# Designing a helical minibinder against a carboxymuconolactone decarboxylase family protein

A surface that mixes nonpolar patches with charged side chains poses an awkward problem: a binder has to cover the former without stranding the latter away from water or a partner. The site here, formed by helices and a loop of a carboxymuconolactone decarboxylase family protein from Rhodobacterales, was such a surface. Nothing was measured in a lab, and every structure and effect below was a computed prediction.

Target: MSPAYADNLGRGRDVSERVMPGLEAALAARYDAWLPGFSEWQIGTVYGGVYGRDGADLKTRQIATVAALAVLGDAVRPQMKIHVKAALDLGISPREICEIVMQMALYGGFPAAINALNATLEVFEAEGLEP

Starting binder, 93 residues: SKLEKLEEKLEELFEDYIDMLEFYVESFVKGLEFVPRFVNSVAESSDESDDELEKIKKDTYKAVVASFIRNLEDAVDNYVDSVEEAIEDYLNS

Each design was built on, and compared with, the best one so far, called the current lead. Substitutions always refer to the binder.

## The charged edges and the middle of helix 1

With F23L+E48K, the modelled interface deteriorated. In helix 1, L23 lost the phenylalanine's contact with target R18, while in the binder's loop, K48 replaced a salt bridge to target R30 with two positive charges side by side. Either could have been responsible.

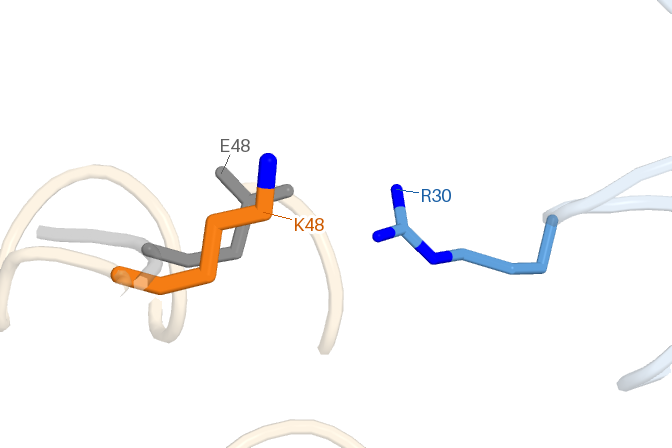
E48K beside target R30, with the old side chain in gray, the new one in orange and target residues in blue. These views use one predicted model apiece and draw its polar contacts as dashes; the description keeps to bonds found in a majority of the models.

R37Y was expected to be a stronger binder. The helix 1 arginine had lain against target K85, a like charge. Tyrosine packed against target K81, I82, K85 and V123 and hydrogen-bonded to E127, and binder E33 gained a salt bridge to K85. A neutral ring probably suited the lysines' hydrocarbon stems while relieving repulsion. This became the current lead.

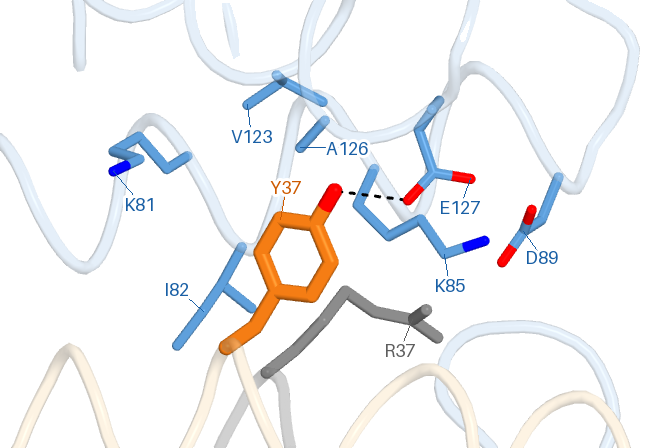
R37Y among target K81, I82, K85, V123 and E127.

The modelled interface deteriorated sharply with F38L+S41V, both in helix 1. F38 had rested on target A26, R30 and Y31; leucine kept A26 but otherwise met G22, L23 and I82. V41 exchanged serine's hydrogen bond to target Q79 for packing on P78 and I82. Binder F34 shifted too, suggesting a rearrangement that could not be pinned on either substitution.

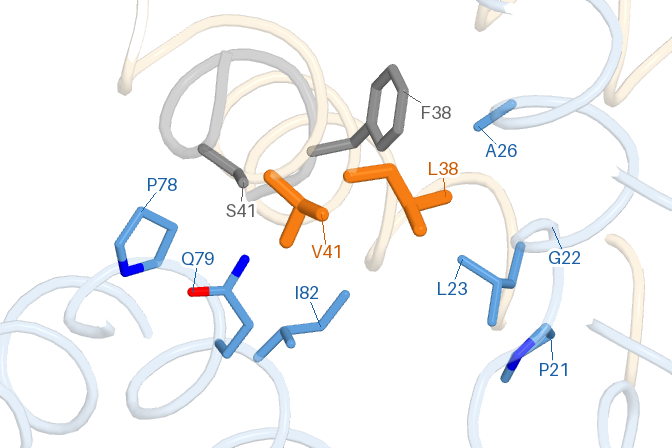
F38L+S41V with target G22, L23, A26, P78, Q79 and I82.

E44R made no real difference to the modelled interface. Both side chains packed on target P78 from helix 1, although arginine also approached the positive R77. Charge apparently mattered little here.

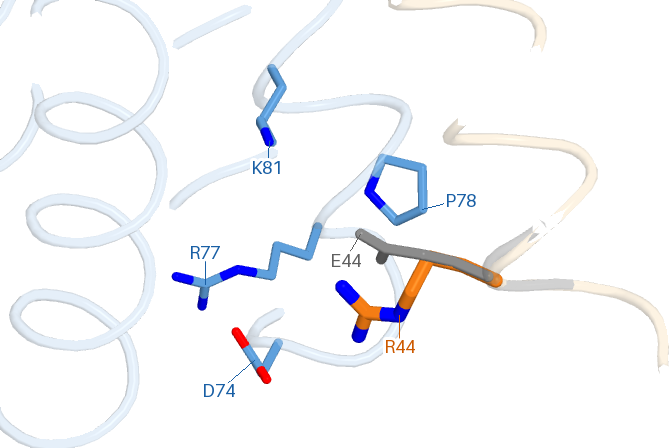
E44R near target R77 and P78.

E48N was expected to bind about as well as the current lead. Asparagine gave up the salt bridge and only grazed target R30, so that ion pair seemed dispensable, perhaps because water competed for it.

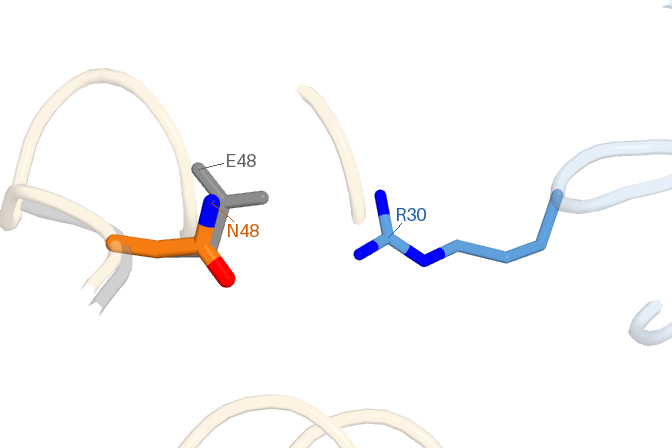
E48N next to target R30.

S27I also left the modelled interface about level. This helix 1 position traded a hydrogen bond to target E17 for packing on E17 and P21, while binder F23 lost touch with target E17 and R18. Gains and losses may have cancelled, and the R37Y design remained the current lead.

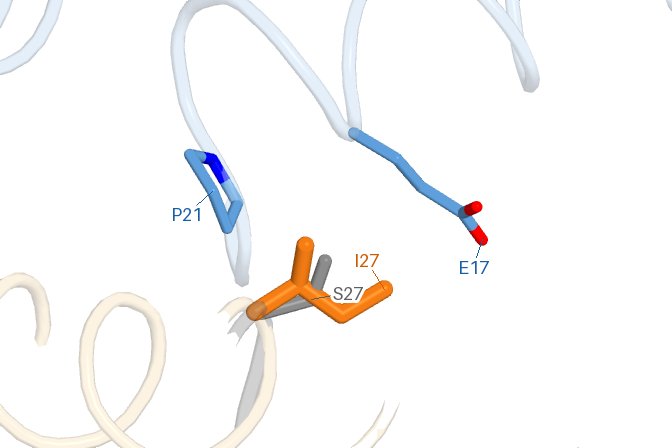
S27I with target E17 and P21.

## Around the target's G22 and A26

F38P was expected to be a much weaker binder. No reliable bound structure emerged. Proline removed the ring that had covered target A26, R30 and Y31, and, lacking a backbone NH, probably disturbed helix 1 as well.

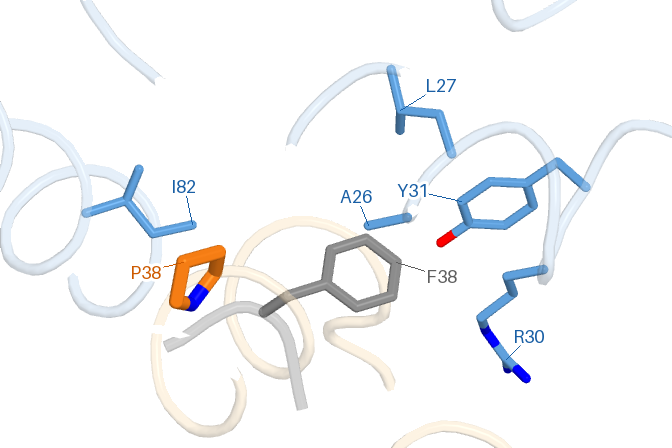
F38P laid onto the earlier design's pose, with target A26, R30 and Y31.

With F38Y, the modelled interface deteriorated severely. Tyrosine retained target A26 but lost R30 and Y31, and a salt bridge from binder E44 to target K81 did not compensate. Since only a hydroxyl had been added, the site probably had no room or partner for it.

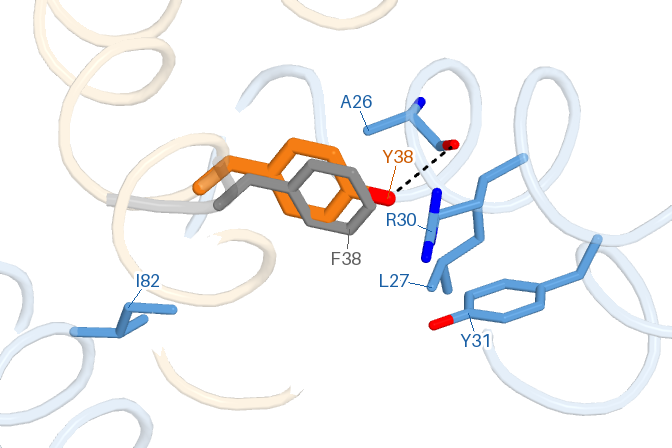
F38Y with target A26, R30 and Y31.

G31P+T60A was expected to bind far more weakly. Binder G31, in helix 1, had just brushed target P21 and G22, and T60, in helix 2, had packed on target A26. The variant could not be placed with confidence. A mid-helix proline was the natural suspect, but the smaller side chain at 60 was never tested alone.

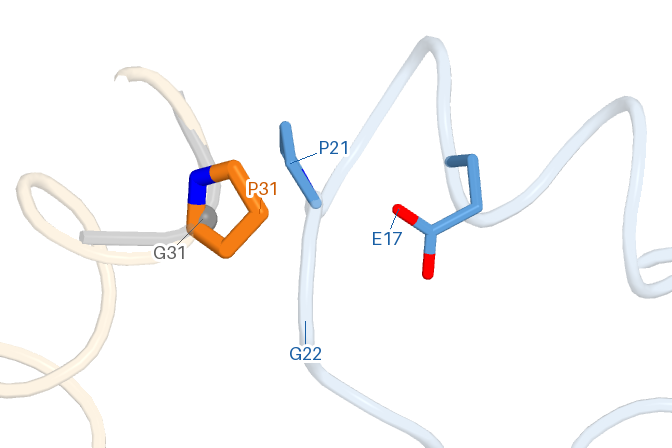
G31P near target E17, P21 and G22.

The modelled interface deteriorated with V64L. Valine in helix 2 had only skimmed target G22 and A25, whereas leucine pressed on G22. The contacts did not explain the loss, though a longer side chain may have crowded the target's backbone.

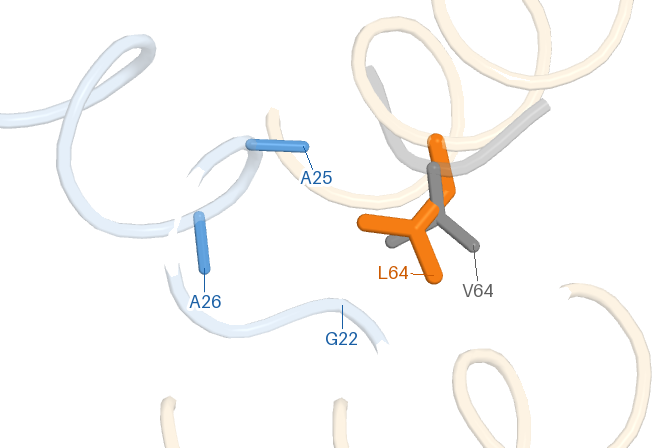
V64L facing target G22, A25 and A26.

F38I gave what was expected to be a far weaker binder. Its position on the target was too uncertain to assign contacts. Isoleucine is hydrophobic but shorter and branched near the backbone, so the patch at target A26, R30 and Y31 seemed to need phenylalanine's flat shape as well as its nonpolar character.

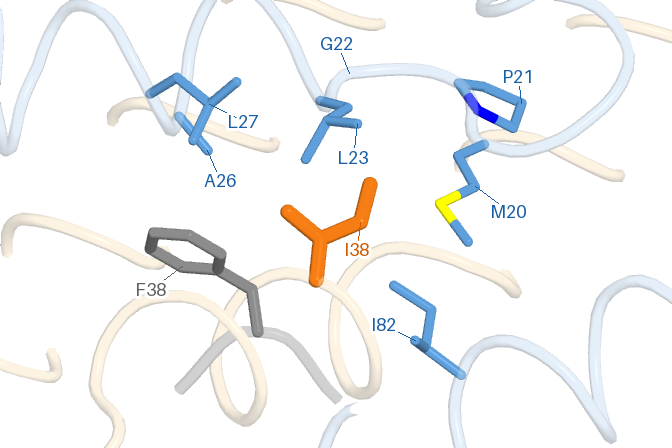
F38I with target G22, L23, A26 and I82.

## Along the target's M20–G22 loop and out to the rim

F34H was expected to be a weaker binder. In helix 1, F34 had nestled against target M20, G22, L23 and I82. Histidine moved to P21 and K85 and hydrogen-bonded to D89, which apparently did not repay the lost nonpolar packing.

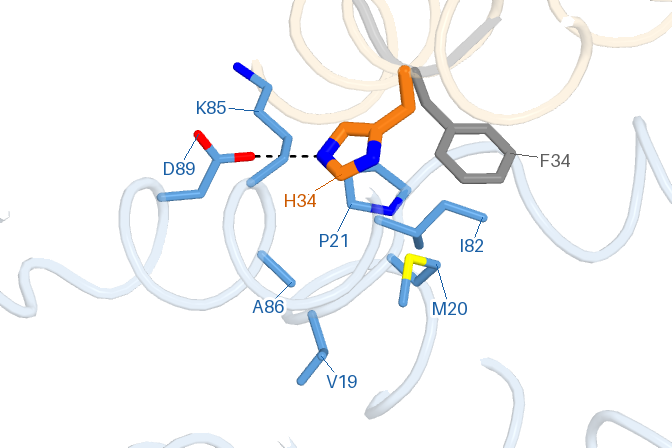
F34H with target M20, P21, I82, K85 and D89.

The modelled interface deteriorated badly with F34E. No trustworthy pose was found. Burying a carboxylate against target M20, L23 and I82 would mean stripping its water with little in return, a likely reason for the loss.

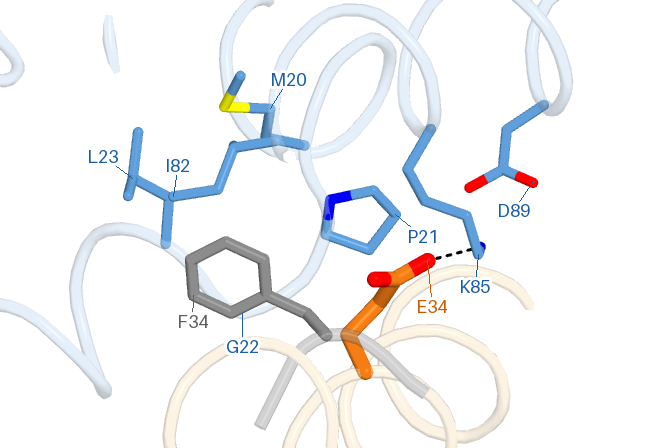
F34E with target M20, G22, L23 and I82.

For G31N+E44L, much weaker binding was expected. The prediction settled on no dependable arrangement. Asparagine added bulk where binder G31 had sat beside target P21 and G22, and leucine replaced the glutamate on target P78. Since position 44 had tolerated arginine, crowding at 31 seemed likelier, though this remained an inference.

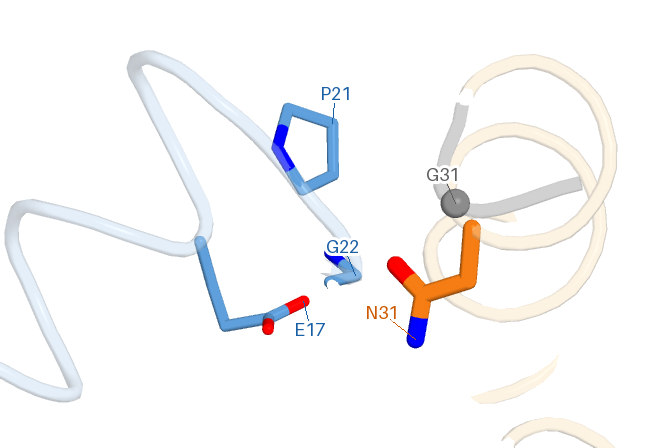
G31N beside target E17, P21 and G22.

With S27N+E48Y, the modelled interface improved. Serine had hydrogen-bonded to target E17; N27 bonded to both its side chain and backbone and packed on P21. Y48 replaced the salt bridge to target R30 with a hydrogen bond and packing, a natural pairing of aromatic ring and arginine. Binder F23 again left target E17 and R18. Neither substitution could be credited alone, and both joined R37Y in the current lead.

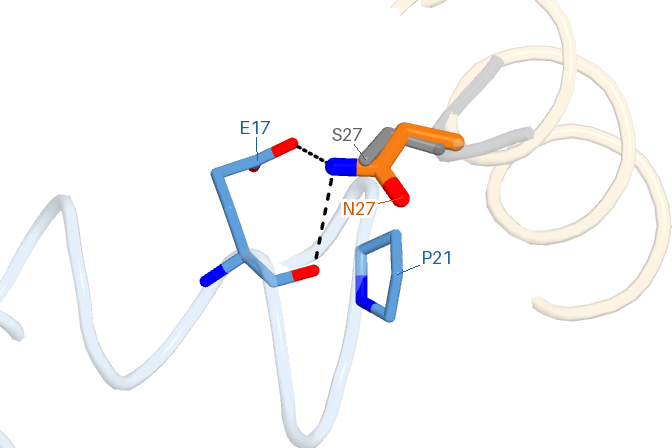
S27N with target E17 and P21.

S41A left expected binding essentially unchanged and was not kept. In this background, serine and alanine alike made only glancing contact with target P78, Q79 and I82, so the hydroxyl seemed to contribute little.

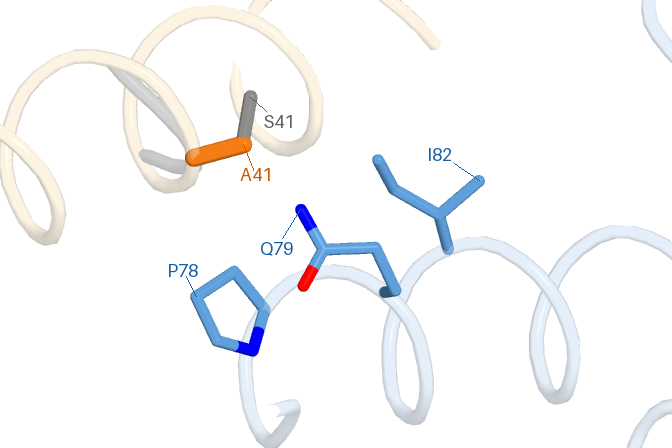
S41A near target P78, Q79 and I82.

F34R was expected to be a much weaker binder. Arginine kept target M20, touched P21, hydrogen-bonded to the V19 backbone and formed a salt bridge with D89, but abandoned G22 and L23. Binder F38 also slipped off target R30, and N27 lost its bond to the side chain of target E17. As with histidine, new polar contacts seemed a poor exchange for the nonpolar ring's fit.

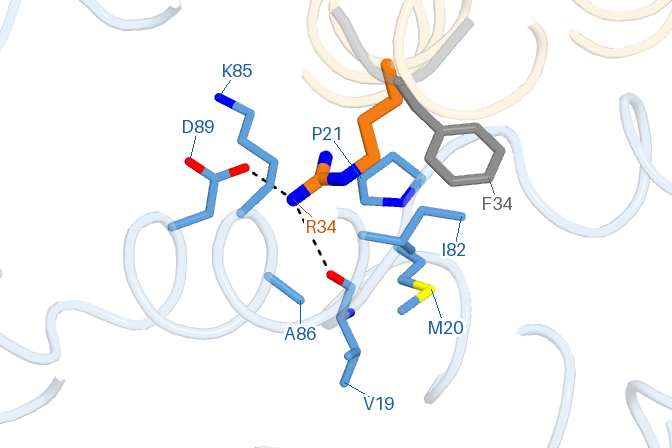
F34R with target V19, M20, P21 and D89.

The modelled interface deteriorated with E44P. Proline did not maintain the contact with target P78, binder F34 drifted from target G22 and L23 toward P21, K85 and A86, and binder F38 lost target Y31. Since arginine had been tolerated here, a distorted helix was more plausible than a need for negative charge.

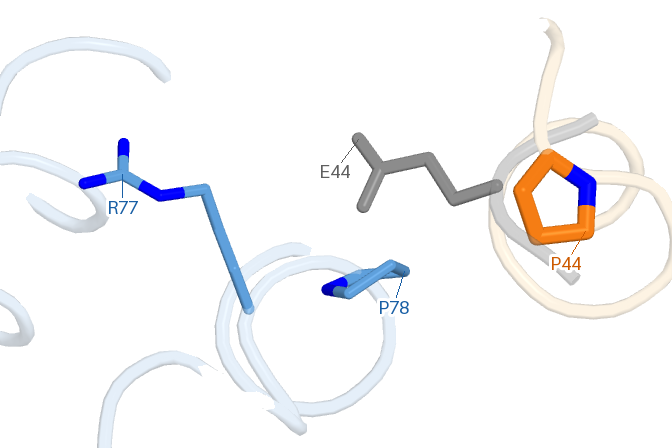
E44P near target R77 and P78.

## The whole interface

The best design overall carried S27N+R37Y+E48Y. It had a confidently modelled interface and was expected to be a far stronger binder than the starting sequence.

Final binder: SKLEKLEEKLEELFEDYIDMLEFYVENFVKGLEFVPYFVNSVAESSDYSDDELEKIKKDTYKAVVASFIRNLEDAVDNYVDSVEEAIEDYLNS

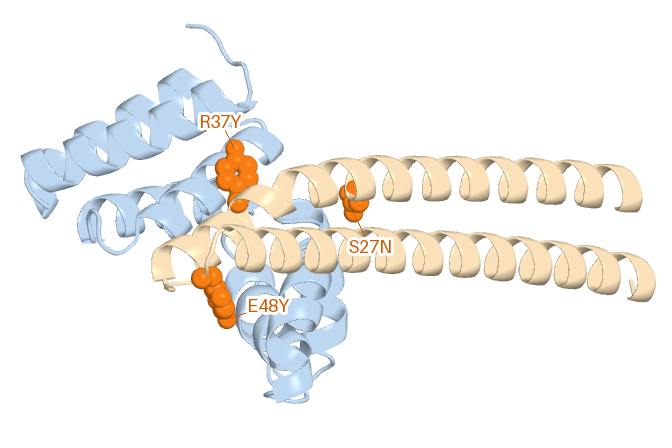
The final complex, with the target in pale blue, the binder in pale orange and the side chains that differ from the start as orange spheres.

The predictions favored a core of two binder phenylalanines: F34 on target M20, G22 and L23, and F38 on target A26, R30 and Y31. Polar or charged replacements at 34 fared worse, and even tyrosine or isoleucine at 38 was very costly.

Around that core, they favored neutral side chains able both to pack and to hydrogen-bond. The clearest case was Y37, against target K81, I82, K85, V123 and E127. N27 at target E17 and Y48 at target R30 were supported as a pair. Binder position 41 accepted serine or alanine, and 44 accepted either charge.

The predictions argued against proline in helix 1 and against enlarging binder V64 to leucine. More tentatively, since these changes came in pairs, they favored keeping glycine at binder position 31 and keeping positive charge away from target R30.